A phenylalanine flanked by two threonines marks a surface loop of our target, the tRNA threonylcarbamoyladenosine biosynthesis protein TsaE from Rhodospirillales. Every structure and outcome that follows is a model's prediction, untested by experiment.

The target: MPSFDLASENDTARLGARLAGLARPGDVLALSGGLGAGKTALARAFIRAYLGNPQEEVPSPTFTLAQIYEGEKGQVWHLDLYRLEKPDDALELGIEEAFQDAVSLIEWPERLGALLPARALHVDLAFGAGEGERRAQLTGWRERLDA

The starting minibinder: SRERIRRFEERLFKYLVRRLMKYFERGDYEELYELMKDIIEYVKENGFSKDKKLLEEFMKKIEEGEIDEDLVKEFIKFLKKLV

The predicted pose of the binder on its target:
């Protein structure tokens, strides 16, 4: 499984932009890691790159659960499920309907349980050894990541 | 599709209204305050309402600490009209 050392927030942003270049409509990216591990920074860089708009405002959707972006390549759904109260709320909201034809970036993906597609790219962010350092471990997208 | 987005948005607003009501009934005013502010920003940024003056008035009253039963009821009425 590929692993990336991220020396700074700039490296996290570069990874996000790289993943945006590989993404296709219908893809799901499951972003894991503790608070402050870089999930939102990676998502922001991804969204800006995927939409082709480096000035895009990318607020955290922590309380409102979702922010949807529209671009030439389709939609990006940025989901933060930290505040999801009950597992059944995900079914009630119909979050999985986006998986058909939008790109979904999901923070705290464990809140979805079985609703998370097996095809999802898992991006696991962890703190690194030094201050400001992070590590990313990617599981999925085998062919795309090897190219 | 746009139909899929519209259905999600309707479900999301109903869910958010239920959470607002729950926080208000429990007296959880810090969570209520944060949720109301975030909803106003969400409505503004996504164009769900063109009434900028009303959104500014809600935000002003919340920031001044004027959260009372009437403000919460008016805010919920406003949200229900959006969907």
């Amino acid at each position: 499984m590929p692993s990336f050392d991220l020396a700074s927030e700039n490296d996290t942003a570069r990874l996000g932009a790289r993943l945006a270049g590989l993404a296709r409509p219908g893809d799901v990216l499951a972003l894991s890691g503790g608070l402050g591990a870089g999930k939102t920074a990676l998502a922001r860089a991804f969204i800006r790159a995927y939409l082709g708009n480096p000035q895009e405002e990318v607020p955290s959707p922590t309380f409102t659960l979702a922010q949807i972006y529209e671009g030439e390549k389709g939609q990006v759904w940025h989901l933060d499920l930290y505040r999801l109260e009950k597992p059944d709320d995900a079914l009630e909201l119909g979050i999985e309907e986006a998986f058909q034809d939008a790109v979904s970036l999901i923070e705290w993906p464990e809140r979805l349980g079985a609703l998370l597609p097996a095809r999802a790219l898992h991006v696991d962010l962890a703190f690194g050894a030094g201050e400001g350092e992070r590590r990313a471990q990617l599981t999925g997208w085998r062919e795309r990541l090897d190219a | 599709s746009r139909e899929r987005i519209r259905r999600f948005e309707e479900r999301l607003f109903k869910y958010l209204v239920r959470r607002l009501m729950k926080y208000f009934e429990r007296g959880d005013y810090e969570e209520l305050y944060e949720l109301m502010k975030d909803i106003i920003e969400y409505v503004k940024e996504n164009g769900f309402s063109k009434d900028k003056k009303l959104l500014e008035e809600f935000m002003k009253k919340i920031e001044e600490g004027e959260i009372d039963e009437d403000l919460v009821k008016e805010f919920i009425k406003f949200l229900k009209k959006l969907v």

The binder's first helix lies along the target's Leu65, Trp77, Leu93 and several acidic residues, while its second meets the target's loop at Phe63 and Thr64. Each variant carries substitutions in the best binder so far, the template, and is compared with it. Residues mentioned with numbers below 50 are the binder's; the rest are the target's.

Problem: Is Phe8→Leu harmful or helpful?

Solution: Very harmful, the model predicts. Phe8, on the first helix, rests against the target's Ala66, Ile68, Trp77 and Leu93. The smaller leucine may underfill that patch, though the variant cannot be placed reliably enough to tell.

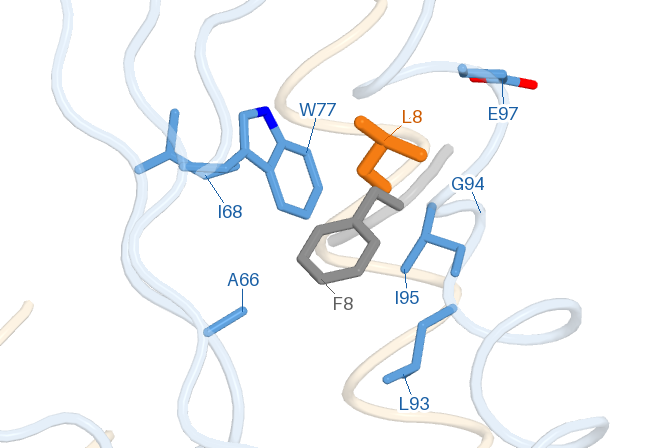
Phe8→Leu near the target's Ile68, Trp77 and Leu93, with the old side chain gray, the new orange and target residues blue. In every panel, a dashed line is a polar contact in that particular model; the text follows the consensus of the predictions, so the two can differ.

Problem: What's the verdict on Arg11→Phe, Asp38→Trp and Tyr42→Leu?

Solution: Unfavorable, with much weaker predicted binding. Arg11 pairs with the target's Glu97, while Asp38 and Tyr42 touch Phe63 and Thr64. All three give way to greasy side chains, and without a dependable pose none can be singled out.

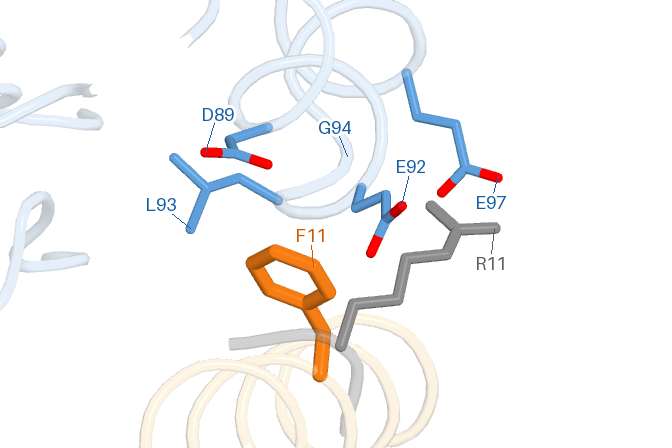
Arg11→Phe near the target's Glu92, Leu93 and Glu97.

Problem: How should Phe8→Arg, Leu16→Asn and Asp38→Glu rank against the template?

Solution: Above it in predicted binding, so this variant becomes the template. The pose shifts. Arg8 still lies against the target's Trp77, but adds a hydrogen bond to Gln75 and salt bridges to Glu97 and Asp101. Asn16 bonds to the backbone of Thr64, where leucine had no lasting contact. Glu38, a carbon longer than aspartate, hydrogen-bonds to the backbone from Thr62 to Thr64 and to both threonine side chains. Any of the three could contribute.

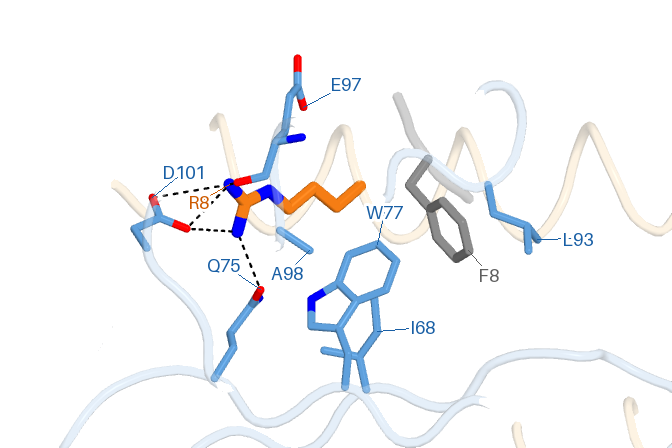
Phe8→Arg near the target's Gln75, Trp77, Glu97 and Asp101.

Problem: With Arg8→Met, Tyr15→Phe and Asn16→Asp, is binding tightened or loosened?

Solution: Greatly loosened, by the look of the model. Met8 still touches the target's Trp77 but loses arginine's polar bonds, and Asp16 only grazes Thr64. Phe15 keeps Glu92 and Leu93 and adds Leu65 and Asp89. The extra packing apparently cannot replace the lost bonds.

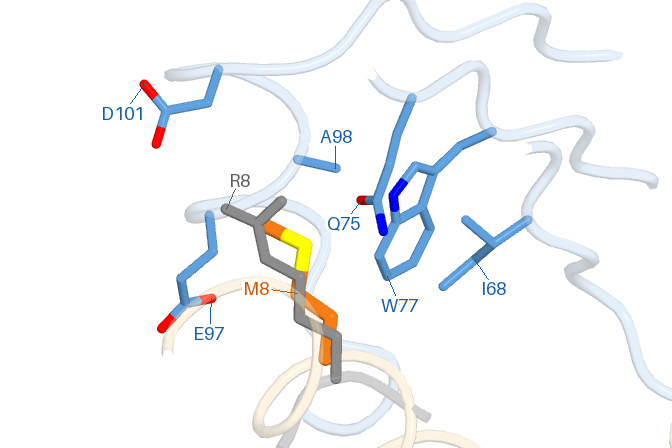
Arg8→Met near the target's Trp77, Glu97 and Asp101.

Problem: How does binding shift, if at all, with Arg19→Leu?

Solution: It is predicted to shift far downward. Arg19, on the first helix, lies against the target's Leu65 and hydrogen-bonds to the backbone of Phe63. Leucine cannot make that bond and instead meets the charged Arg83 and Glu85, probably poor company for a hydrocarbon.

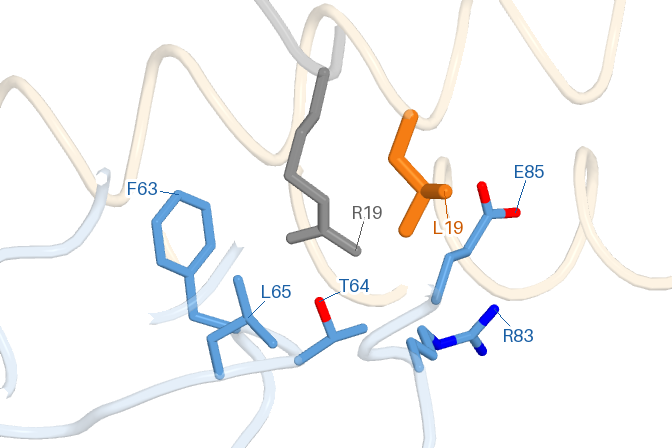
Arg19→Leu near the target's Phe63, Leu65, Arg83 and Glu85.

Problem: Do Arg4→Tyr, Leu35→Ile and Ile39→Val render the binder less effective?

Solution: Yes, less effective in the prediction. Tyr4 reduces a salt bridge with the target's Asp101 to a hydrogen bond. On the second helix, Ile35 keeps Phe63 but loses Thr64, and Val39 meets Phe63 where isoleucine skimmed Thr64. Either the missing charge or the altered packing could be responsible.

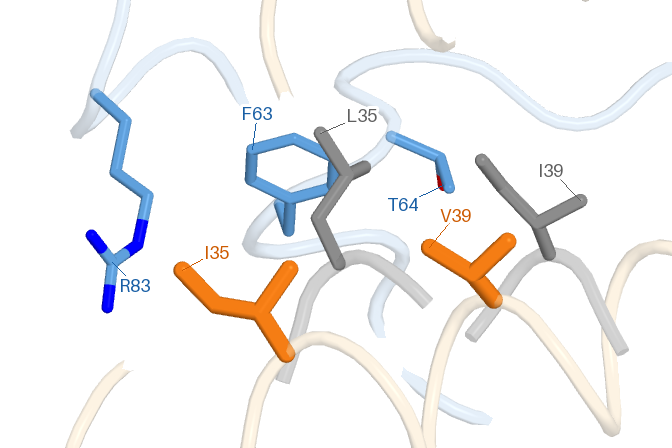
Leu35→Ile and Ile39→Val near the target's Phe63 and Thr64.

Problem: Are Arg4→Lys, Tyr15→Ala and Arg26→Lys harmful or helpful?

Solution: Neither, the model suggests, and the template stays. The lysines preserve the salt bridges to the target's Asp101 and Glu85. Ala15 keeps Glu92 but loses Leu93, which the binder's Leu12 picks up. The tyrosine ring seems dispensable in this combination.

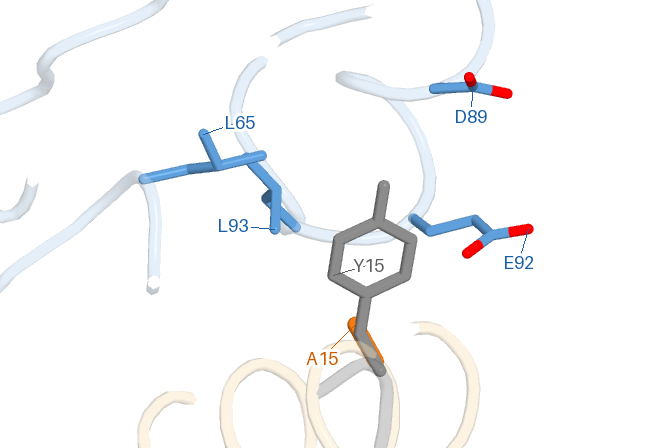
Tyr15→Ala near the target's Glu92 and Leu93.

Problem: What's the verdict on Leu35→Val?

Solution: Unfavorable, with weaker computed binding. Leucine spans the target's Phe63 and Thr64, whereas valine reaches only Phe63, and the Arg26 bridge to Glu85 also lapses. Isoleucine missed Thr64 too, so side chains that branch near the backbone appear to fit less well here.

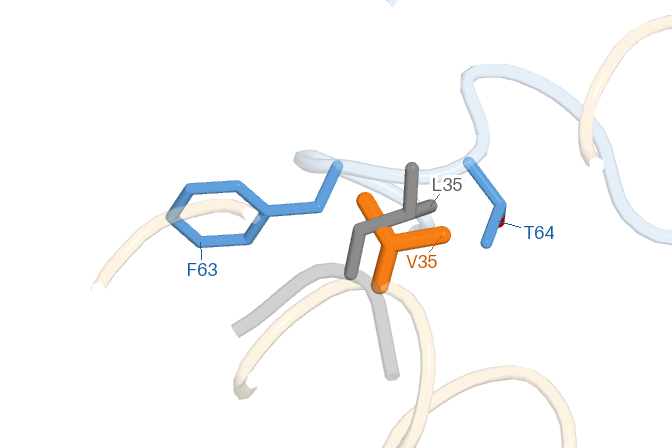
Leu35→Val near the target's Phe63 and Thr64.

Problem: Where should Arg11→Glu with Arg26→Gly rank?

Solution: Far below the template in predicted binding. Arg11 bonds to the target's backbone at Leu91 and Glu92 and pairs with Glu97, while Arg26 pairs with Glu85. Neither replacement holds any contact, and Glu11 is probably repelled by this acidic surface.

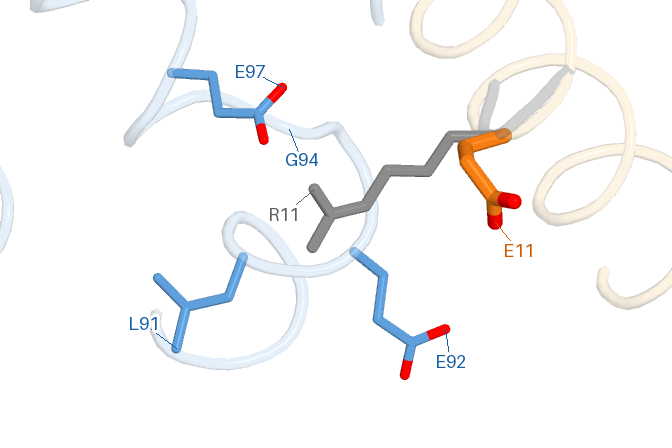
Arg11→Glu near the target's Leu91, Glu92 and Glu97.

Problem: Does Leu12→Phe tighten or loosen binding?

Solution: It loosens modelled binding sharply. Leu12 sits against the target's small Ala66, where a ring may be too bulky. No trustworthy pose emerges, so crowding remains a guess.

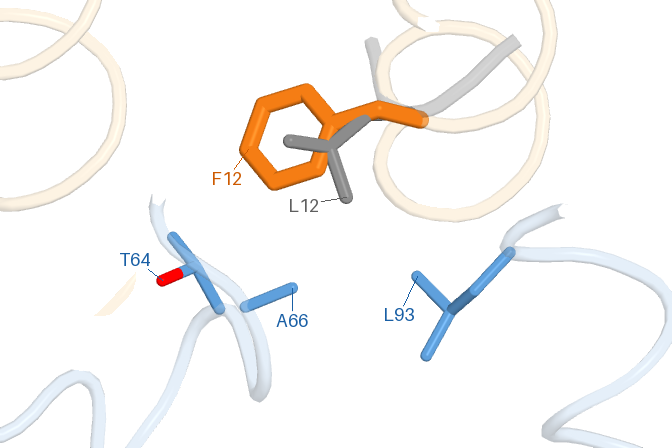
Leu12→Phe near the target's Ala66 and Leu93.

Problem: Can you tell how binding shifts with Arg8→Met, Arg26→Ile and Glu38→Ala?

Solution: Downward, as computed. Met8 again packs against the target's Trp77 without polar bonds, Ile26 abandons Glu85, and Ala38 gives up every hydrogen bond to the loop. The contacts do not explain why this costs less than the earlier Met8 variant.

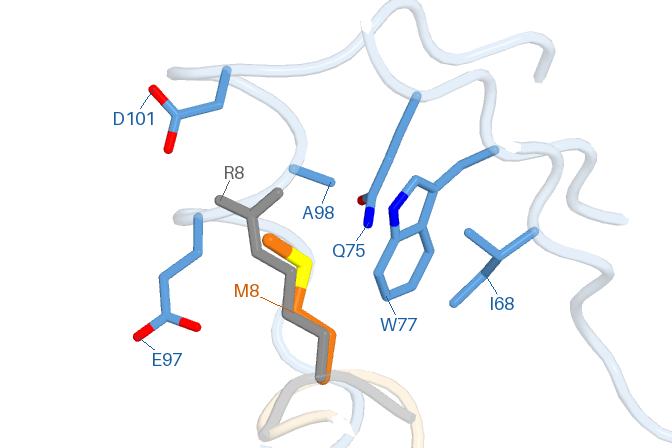
Arg8→Met near the target's Gln75, Trp77 and Glu97.

Problem: Do Ile5→Leu and Ile39→Leu make the binder less effective?

Solution: No, it is predicted to be more effective, and both enter the template. Leu5 loses isoleucine's contact with the target's Glu70, while Leu39 settles against Thr64, which isoleucine only brushed. That closer fit is a plausible cause, though neither substitution is tried alone.

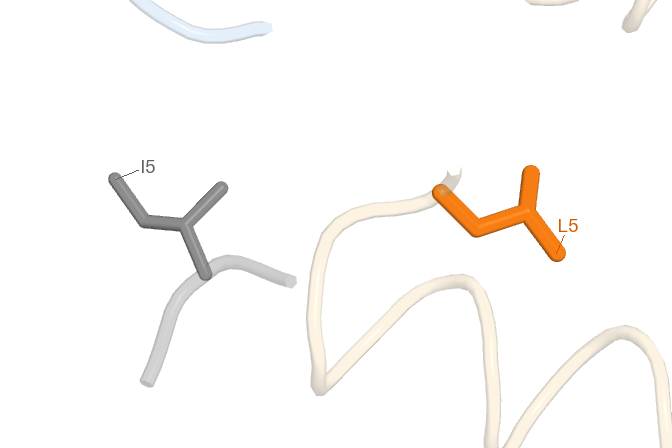
Ile5→Leu, with the old binder laid onto the new pose and no target residue close enough to draw.

Problem: Are Tyr15→Asn, Arg19→Val and Tyr42→Glu harmful or helpful?

Solution: Very harmful, going by the model, which finds no convincing pose. Tyr15 had touched the target's Glu92 and Leu93, Arg19 had bonded to the Phe63 backbone, and Tyr42 to that of Ile68. Given the result with leucine, losing Arg19 is a reasonable suspect.

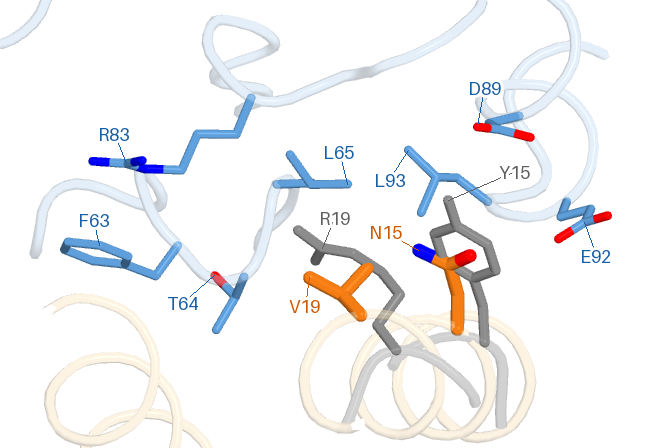
Tyr15→Asn and Arg19→Val near the target's Phe63, Leu65, Glu92 and Leu93.

Problem: What's the verdict on Arg11→Tyr?

Solution: Unfavorable, as binding is expected to weaken. Tyrosine only skims the target's Glu92, Leu93 and Glu97, losing the bonds to the Leu91 and Glu92 backbone. Arginine's long, flexible hydrogen-bond donor probably suits those carbonyls better than a rigid ring.

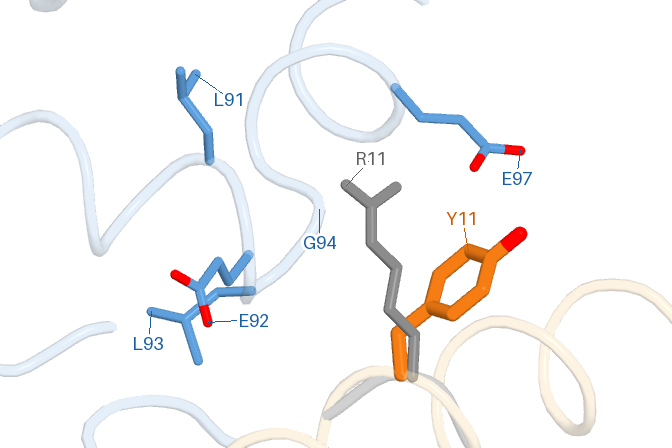
Arg11→Tyr near the target's Leu91, Glu92 and Leu93.

Problem: How should Arg26→Lys with Glu38→Lys rank against the template?

Solution: Far below it in modelled binding. Lys26 loses the target's Glu85, and Lys38 retains only packing against Phe63. Since Lys26 was tolerated earlier, suspicion falls on position 38, where lysine cannot accept hydrogen bonds from the loop as glutamate can.

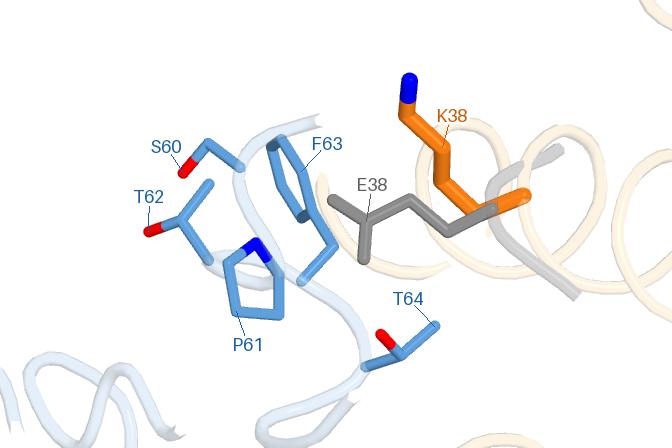
Glu38→Lys near the target's Thr62, Phe63 and Thr64.

Problem: With Arg8→Ala and Glu31→Ala, is binding tightened or loosened?

Solution: Much loosened, the prediction says. Ala8 touches the target's Trp77 and Glu97 but makes no polar bonds, and Ala31 nearly loses Phe63. Nearby, Arg7 lets go of Glu97 and Arg11 of the target backbone, hinting that Arg8 helps seat its neighbors.

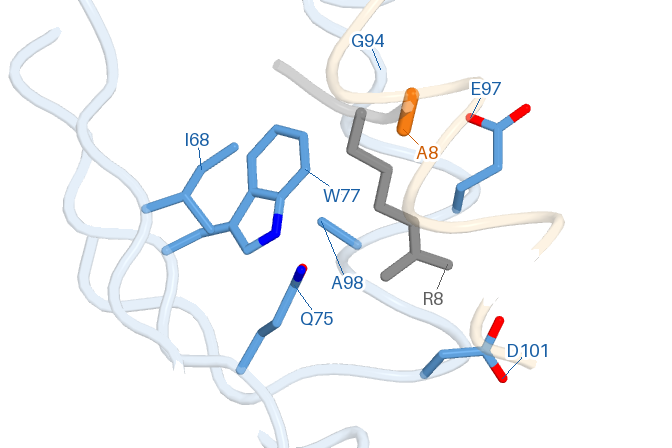
Arg8→Ala near the target's Trp77, Glu97 and Asp101.

Problem: How does binding shift with Tyr42→Gln?

Solution: Upward in the model, so this variant becomes the template. Tyrosine, on the second helix, leans on the target's Gln67 and bonds to the Ile68 backbone. Glutamine instead packs against Thr64 and hydrogen-bonds to Gln67 and the Ala66 backbone. Its amide, both donor and acceptor, seems well matched to this strand, even though the binder's Glu45 now approaches the like-charged Glu56.

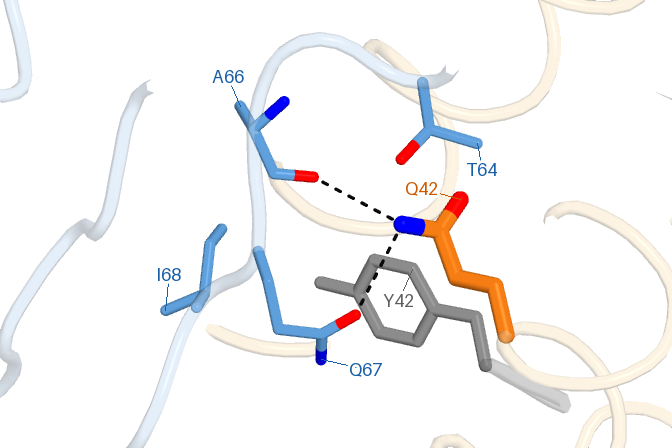
Tyr42→Gln near the target's Thr64, Ala66, Gln67 and Ile68.

The best design overall carries Ile5→Leu, Phe8→Arg, Leu16→Asn, Asp38→Glu, Ile39→Leu and Tyr42→Gln. Its modelled interface is confident, and it is predicted to bind far better than the start.

Its sequence: SRERLRRREERLFKYNVRRLMKYFERGDYEELYELMKELIEQVKENGFSKDKKLLEEFMKKIEEGEIDEDLVKEFIKFLKKLV

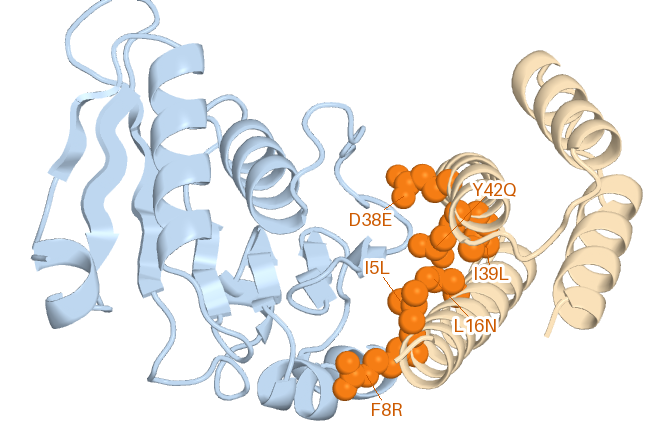
The final complex, with the target pale blue, the binder pale orange and side chains that differ from the start as orange spheres.

What, then, does this target want? Along the first helix, the predictions favor positive charge facing its acidic surface: Arg8 reaching past Trp77 to Glu97 and Asp101, Arg11 bonding to the Leu91 and Glu92 backbone, and arginine or lysine at positions 4 and 26. At the Phe63 loop and adjoining strand, they favor hydrogen bonding from Asn16, Arg19, Glu38 and Gln42, with leucines at 35 and 39 against Thr64 and another at 12 against Ala66.

They disfavor a ring at 11 or 12, valine at 35, leucine at 19, and variants that strip Arg8 of its charge or reverse the charge at 11 or 38. Support is firmest for positions 11, 12, 19, 35 and 42, where the favored residue is compared with an alternative in a single substitution.